Designing a nanobody against a DUF4398 domain-containing protein from Nitrosomonas

Target sequence: MKIEIAALIILGLLTSCAQMSFHPMDMAQAVQNARTHADHEALAKYYEDTAKEMQTKLQEHEEMLNQYEAQRQTYGKRGLDMEGMCRALIHFYGEAEKTNREMAKSHRQMAIEVK

Starting nanobody sequence: EVQLVESGGGLVQAGDSLRLSCTASGRTSSTRPMAWFRQAPGKEREFVSVIRWGFDYTDYADSVRGRFSISADSAKNTVYLQMNSLKPEDTAVYYCAVREKFSRSGDYEADGYDHWGQGTQVTVSS

In silico complex, binder last:
């Protein structure tokens, strides 16, 4: 039935292999090998894009939290647990966004310093 | 429909402090970010500070970090910007903003915010 396809689309969002494509060795090698203005600008863009992804996740959980808060009669005590979990995720995504923004800023500064 | 009213601006001397207030009315959730932006004459609005109510999360532009402090009183739907050690470069119209909708621009860009106050003038003389 077409309605069950919506559940599969939600499950597709759970296959966040792109999130797991953050390979520390790739980032470490890129940082180790960066030499030019263009190298540092590319790293800055990578971190900026990553920060935007974290912001998107944060906002998704803002919407989910609002719904748990609005549906407390329906969800009861379990809903309060979900609110807490959403708040934790919003916090973590916000800190990850901030950290990635700082890394991007550092590389933009390094790009300026390399001539 | 959210309405934002700023107050607390004025003329001060370099080194002085000011506290701005932004009172929200309407349907501001505790999860929605509120921010301060400022616009000097002839310049674009620039990010100053953001707060996420109830998350122990604040952030600041580098130019104001350590001098400005953002806080909130959720019972009054009010956000404050404490501005210490003011410099002539801080002269601007200060705007309060809130994001009620999903926005790809995020919380550090003016384009990320969908409701704005009218602004309050801060003038810092040397």
């Amino acid at each position: 039935m077409k309605i069950e396809i919506a559940a599969l689309i939600i499950l597709g969002l759970l296959t966040s292999c792109a999130q797991m494509s953050f390979h520390p060795m790739d980032m470490a090698q890129a940082v180790q090998n960066a030499r030019t203005h263009a190298d540092h600008e590319a790293l800055a863009k990578y971190y900026e894009d990553t920060a935007k992804e974290m912001q998107t996740k944060l906002q998704e959980h803002e919407e989910m939290l609002n719904q748990y808060e609005a549906q407390r009669q329906t969800y009861g005590k379990r809903g309060l647990d979900m609110e807490g979990m959403c708040r934790a995720l919003i916090h973590f995504y916000g800190e990850a966004e901030k950290t990635n923004r700082e890394m991007a800023k550092s590389h933009r500064q390094m790009a300026i310093e390399v001539k | 429909e959210v309405q934002l009213v700023e107050s607390g601006g004025g003329l001060v001397q370099a080194g002085d402090s000011l506290r701005l207030s932004c009172t929200a009315s309407g349907r501001t959730s505790s999860t929605r970010p509120m921010a301060w932006f400022r616009q000097a004459p002839g310049k674009e609005r620039e990010f100053v500070s953001v707060i996420r109510w109830g998350f122990d999360y604040t952030d600041y532009a580098d130019s104001v970090r350590g001098r400005f402090s953002i806080s909130a009183d959720s019972a009054k739907n009010t956000v404050y910007l404490q501005m210490n050690s003011l410099k002539p470069e801080d002269t601007a119209v200060y705007y309060c903003a809130v994001r009620e909708k999903f926005s790809r621009s995020g919380d550090y860009e003016a384009d990320g915010y969908d409701h704005w106050g009218q602004g309050t003038q801060v003038t810092v003389s040397s």

The site lies on two helical stretches of the target, Gln55 to Asn66 and Arg87 to Lys105, which mix charged and polar residues with the hydrophobic Leu58, Leu65 and Ile90. Every structure and binding outcome here comes from computation, not experiment. Residues are numbered sequentially along each chain, not by an antibody scheme. All mutations are in the nanobody, and each mutant is compared with the parent sequence, the best design up to that point.

1. D59Y/S103K changes CDR2 Asp59, which rests against target Lys98, and CDR3 Ser103, which makes a backbone hydrogen bond to target Gln59. The pair is expected to reduce affinity, and the parent sequence stands. Tyr59 adds a hydrogen bond to target Glu102 and Lys103 keeps the backbone bond, but nanobody Arg99 loses its hydrogen bond to Gln59. Removing a negative charge beside Lys98 may hurt, although neither mutation can be blamed individually.

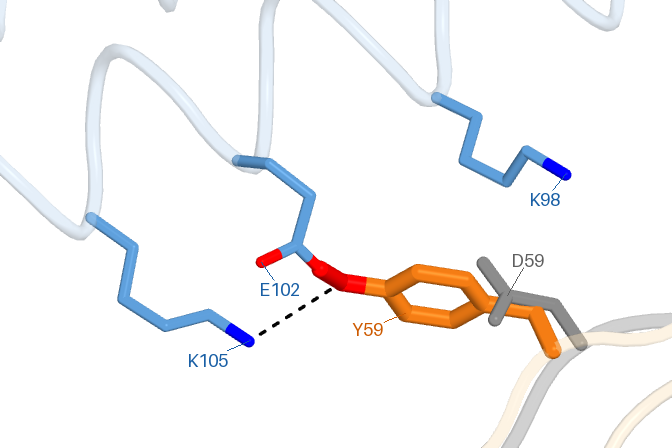
D59Y beside target Lys98, Glu102 and Lys105, with the old side chain gray, the new one orange and target residues blue. Each close-up shows one of several predicted models, with close polar atoms joined by dashes; the text goes by what most predictions agree on, which may be fewer bonds.

2. F102V shrinks CDR3 Phe102, whose ring lies against target Thr56 and Gln59. Affinity is expected to fall, so the mutation is set aside. Val102 touches target Glu63 instead, while nanobody Arg99 loses its hydrogen bond to Gln59 and nanobody Tyr57 leaves target Lys98. In this background, the new contact apparently does not repay those losses.

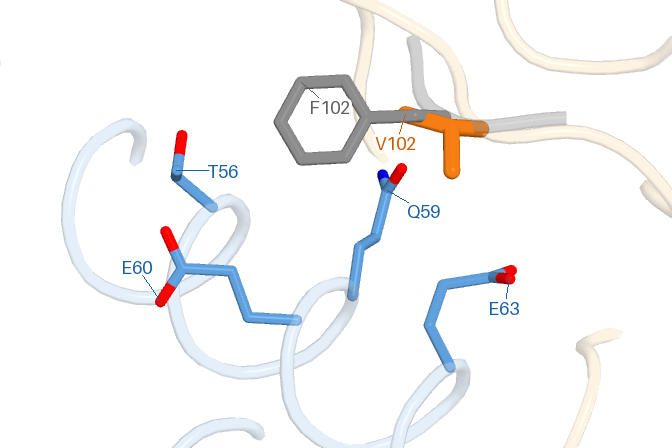
F102V with target Thr56, Gln59, Glu60 and Glu63.

3. Y108P replaces CDR3 Tyr108, which sits against target Glu97 and Arg101. The change is expected to reduce affinity sharply and is discarded. The model cannot place this mutant reliably. Proline offers no aromatic face to those long side chains and also restricts the backbone, either of which could unsettle the loop.

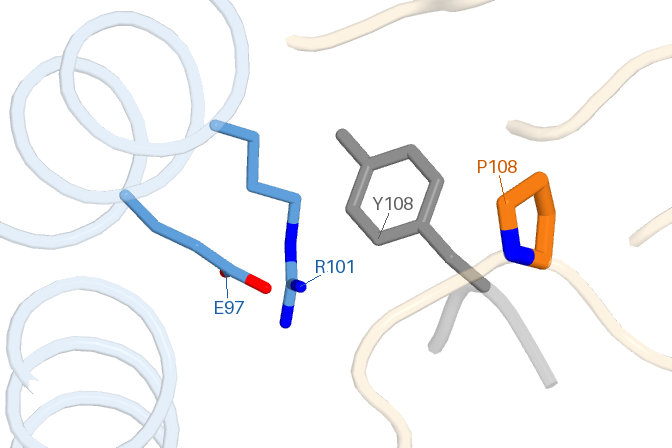
Y108P with target Glu97 and Arg101.

4. T31Y/F102V alters CDR1 Thr31, in contact with target Leu65, and Phe102, in contact with target Thr56 and Gln59. A large drop in expected affinity rules the pair out. No dependable binding orientation emerges. Because F102V alone is less damaging, the bulky Tyr31 probably adds to the harm, perhaps by crowding Leu65.

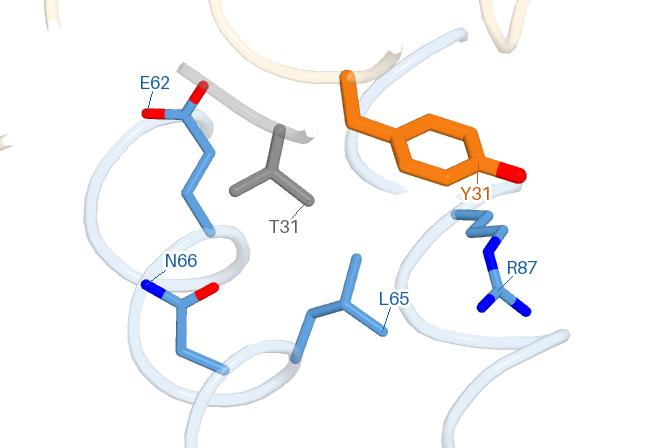
T31Y with target Glu62, Leu65, Asn66 and Arg87.

5. R99D reverses the charge of CDR3 Arg99, which packs against and hydrogen-bonds to target Gln59 and forms a salt bridge with target Glu62. The mutant is expected to bind far more weakly and is rejected. Its position on the target is uncertain, but a short acidic side chain would be likely to repel Glu62.

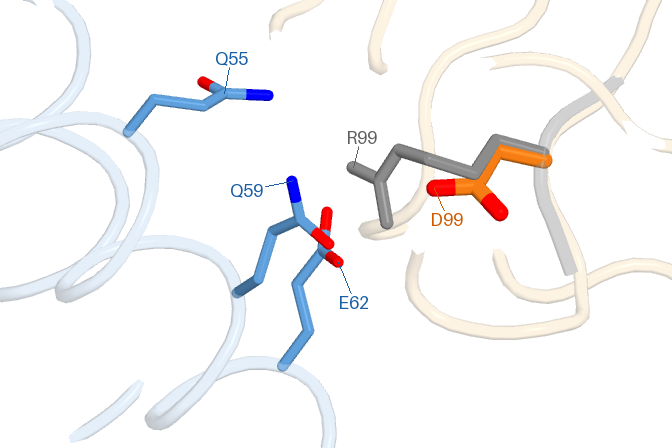
R99D, overlaid on the parent's pose, with target Gln55, Gln59 and Glu62.

6. R99N/D107E exchanges Arg99, the partner of target Gln59 and Glu62, along with CDR3 Asp107, which hydrogen-bonds to target Gln55. Together they are expected to reduce affinity greatly, and neither is kept. The modelled complex is unreliable. Neutral asparagine cannot form the salt bridge, a plausible cause, though the longer Glu107 may also contribute.

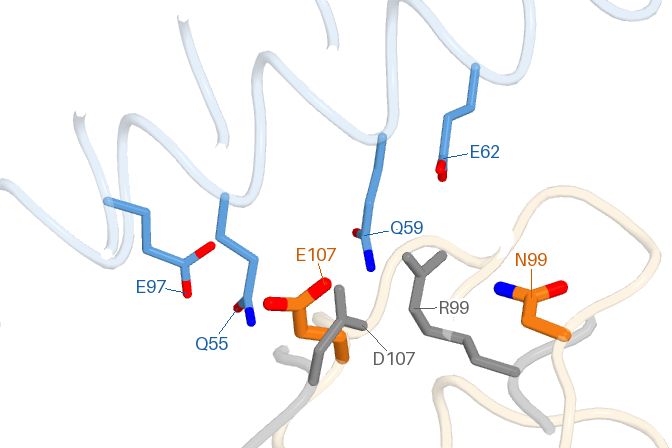
R99N/D107E with target Gln55, Gln59, Glu62 and Glu97.

7. P33M replaces CDR1 Pro33, which only grazes target Glu62. Expected affinity falls steeply, leaving the parent sequence in place. The mutant has no well-defined docking position. So light a contact does not explain the loss; proline may instead shape the loop that presents nanobody Arg32 to target Glu62 and Glu63.

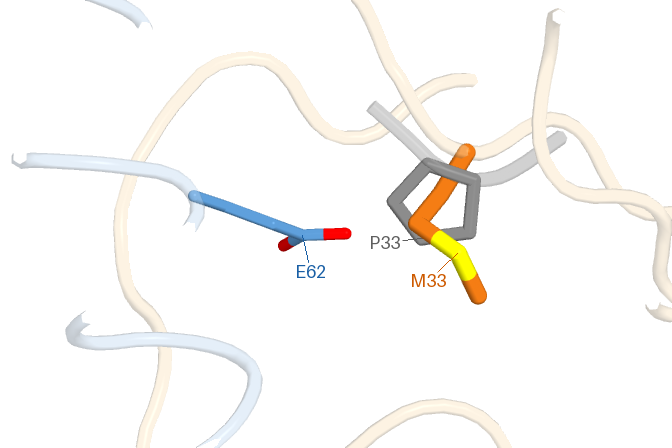
P33M with target Glu62.

8. R99H puts an imidazole in place of Arg99, which reaches target Gln59 and Glu62. This is expected to reduce affinity severely and is dropped. The binding geometry is again unresolved. Histidine is shorter and mostly uncharged at neutral pH, so, like aspartate and asparagine, it probably lacks the reach and positive charge this position needs.

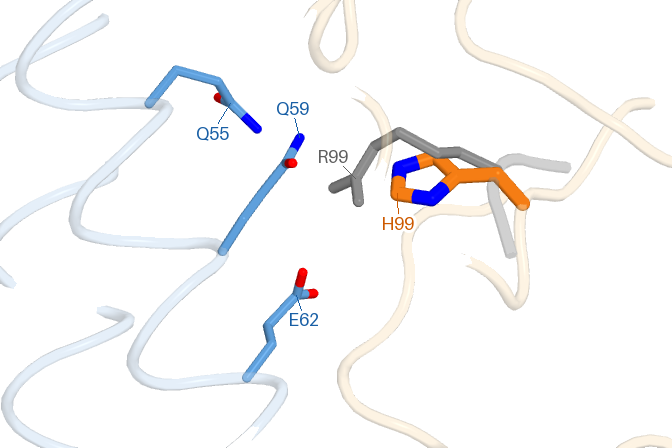
R99H with target Gln55, Gln59 and Glu62.

9. S29I changes CDR1 Ser29, which brushes target Asn66 and Glu69. Weaker binding is expected, and serine stays. The model offers no trustworthy arrangement of the chains, so the cause is unclear, although a hydrophobic side chain may suit this polar edge poorly.

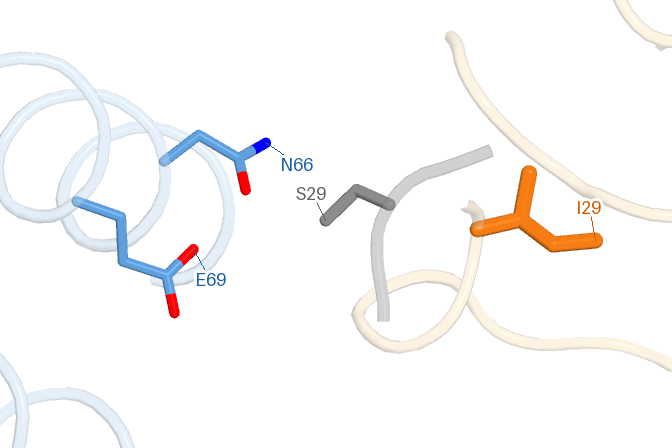
S29I with target Asn66 and Glu69.

10. R52Y swaps CDR2 Arg52, which leans on target Leu58, for an aromatic residue. The swap is expected to reduce affinity substantially and is not retained. Where the mutant would sit is in doubt. Arginine can lay its flexible hydrocarbon segment against leucine while bringing positive charge near target Glu62, a combination that tyrosine cannot supply.

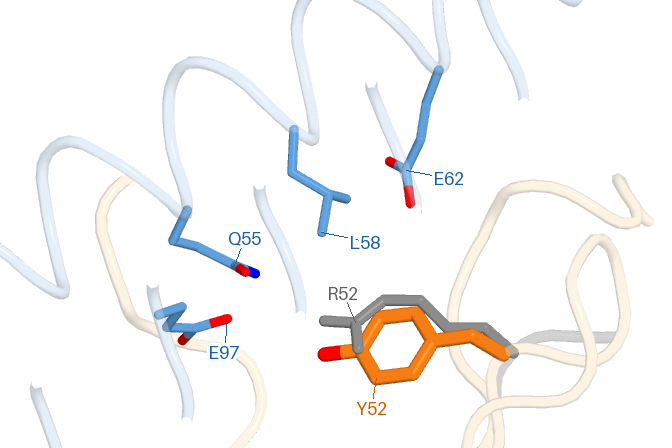
R52Y, overlaid on the parent's pose, with target Gln55, Leu58, Glu62 and Glu97.

11. F55V/F102V shrinks CDR2 Phe55, which contacts target Arg87 and Ile90, and Phe102, which contacts target Thr56 and Gln59. The pair is expected to enhance affinity and becomes the parent sequence. Val55 keeps both neighbors and adds target His91, to which nanobody Val55 and Asp56 now make backbone hydrogen bonds. Val102 moves to target Glu63. The hydrogen bond from nanobody Arg99 to Gln59 is lost, as is the contact of nanobody Tyr108 with target Glu97. Since F102V alone is unfavorable, the gain appears to need Val55, whose smaller size may let CDR2 approach the helix more closely.

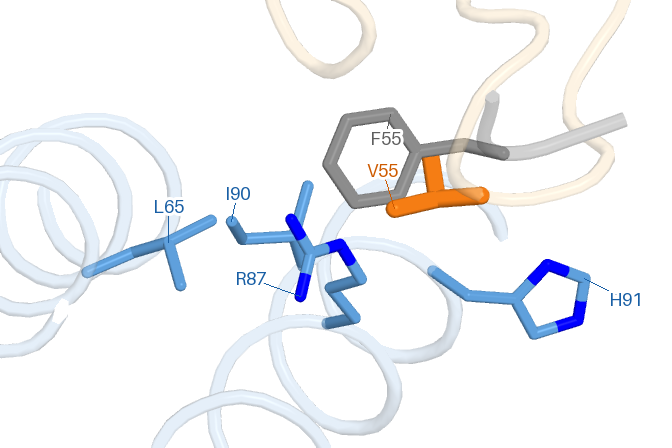
F55V with target Leu65, Arg87, Ile90 and His91.

12. G54D adds a side chain to CDR2 Gly54, which lies at the fringe of target Arg87. The mutation is expected to reduce affinity markedly, so glycine remains. Asp54 does form a salt bridge with Arg87, and the contacts therefore do not explain the result. The loop may need a backbone conformation that glycine adopts more easily.

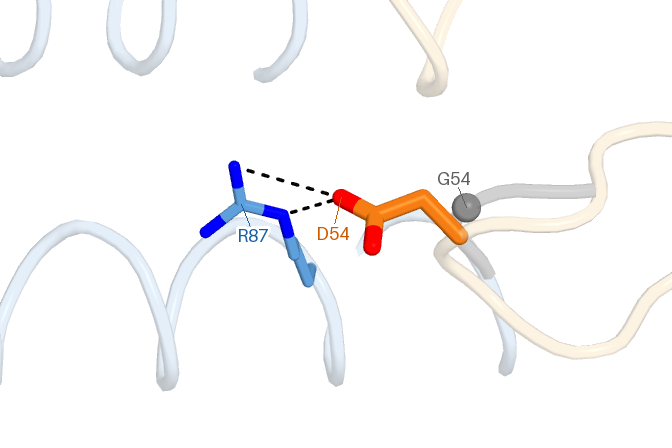
G54D with target Arg87.

13. S103L enlarges Ser103, which makes a backbone hydrogen bond to target Gln59. Expected affinity declines, and the parent sequence is unchanged. The bond survives, and nanobody Glu109 even gains a salt bridge with target Arg101. Leucine finds no packing partner, however, and may simply leave hydrophobic surface exposed.

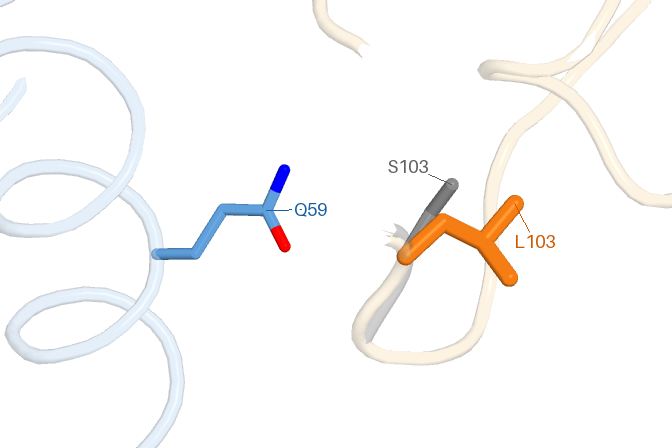
S103L with target Gln59.

14. Y57T trims CDR2 Tyr57, which lies across target Gly94, Glu95 and Lys98 and hydrogen-bonds to the Gly94 backbone. This is expected to enhance affinity, and the mutant becomes the parent sequence. Thr57 trades those contacts for packing against target His91. Nanobody Tyr108 regains target Glu97, while nanobody Arg52 loses a salt bridge it makes with target Glu62 in the preceding parent. A compact residue may let CDR2 settle more comfortably around His91.

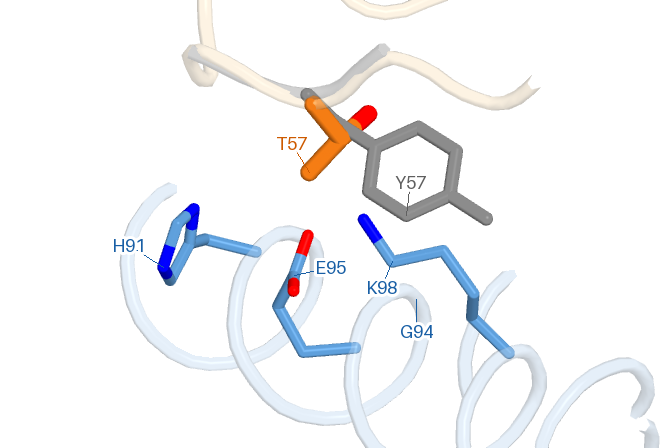
Y57T with target His91, Gly94, Glu95 and Lys98.

15. R99N/A110E changes Arg99, still packed against target Gln59 and paired with Glu62, and CDR3 Ala110, which has no lasting target contact. Much lower affinity is expected, and both mutations are discarded. Neither new residue engages the target consistently. Nanobody Arg52 recovers its salt bridge with Glu62, but nanobody Arg32 loses its bridge to target Glu63. The result fits a need for Arg99, although Glu110 is not tested separately.

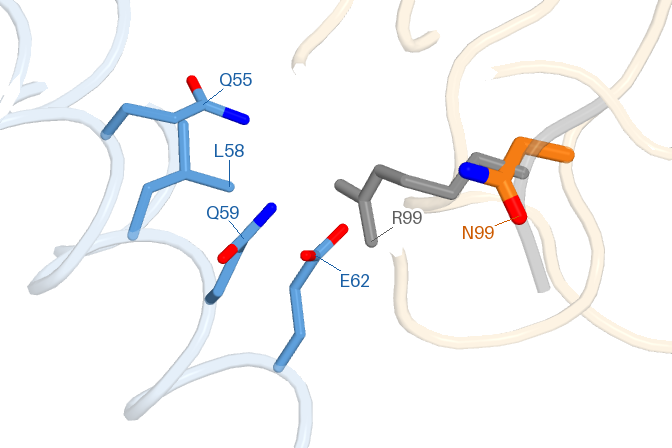
R99N with target Gln55, Leu58, Gln59 and Glu62.

16. T31S/V102F removes a methyl group from Thr31, now against target Leu65 and Arg87, and restores phenylalanine in place of Val102, which touches target Glu63. The combination is expected to reduce affinity and is not adopted. Ser31 only skims target Glu62, Leu65 and Ile90, while Phe102 returns to target Gln59. Nanobody Asp107 and Tyr108 lose hold of target Gln55 and Glu97, respectively. Looser packing at position 31 may matter, but the two effects cannot be separated.

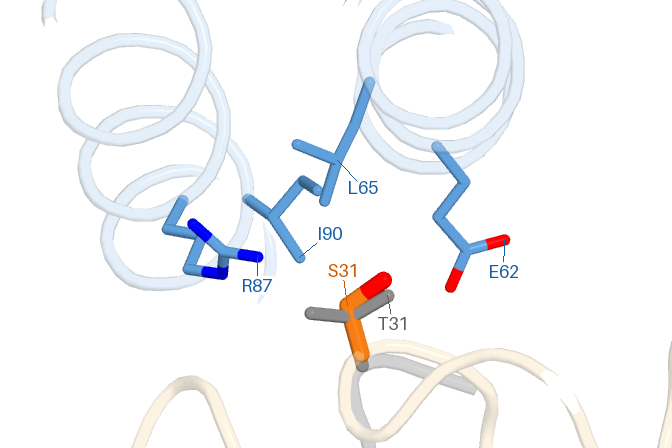
T31S with target Glu62, Leu65, Arg87 and Ile90.

The best design is mutant 14, which carries F55V/Y57T/F102V. Its interface is modelled with confidence, and its expected affinity is far above that of the starting nanobody.

Final nanobody sequence: EVQLVESGGGLVQAGDSLRLSCTASGRTSSTRPMAWFRQAPGKEREFVSVIRWGVDTTDYADSVRGRFSISADSAKNTVYLQMNSLKPEDTAVYYCAVREKVSRSGDYEADGYDHWGQGTQVTVSS

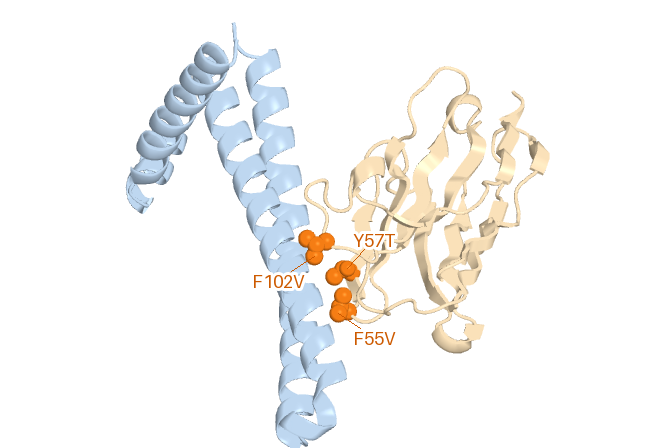
The final complex, with the target pale blue, the nanobody pale orange and side chains that differ from the start as orange spheres.

Against this target, the predictions favor long, positively charged side chains at nanobody positions 32 and 99, facing target Glu62 and Glu63. Near target Arg87, Ile90 and His91, they favor compact residues, Val55 and Thr57, with the CDR2 backbone hydrogen-bonded to His91. Nanobody Thr31 suits target Leu65, and aromatic Tyr108 covers target Glu97 and Arg101. Nanobody Ser103 and Asp107 hydrogen-bond to target Gln59 and Gln55, while Asp59 and framework Asp62 meet target Lys98 and Lys105. Val102 appears in an improved design only alongside Val55.

The predictions argue against replacing nanobody Arg99 with shorter neutral or acidic residues, introducing tyrosine at 31 or 52 or proline at 108, and placing large hydrophobic side chains at 29 or 103. They also favor leaving Pro33 and Gly54 intact, since a residue with little target contact may still shape its loop, and an added salt bridge does not guarantee higher predicted affinity.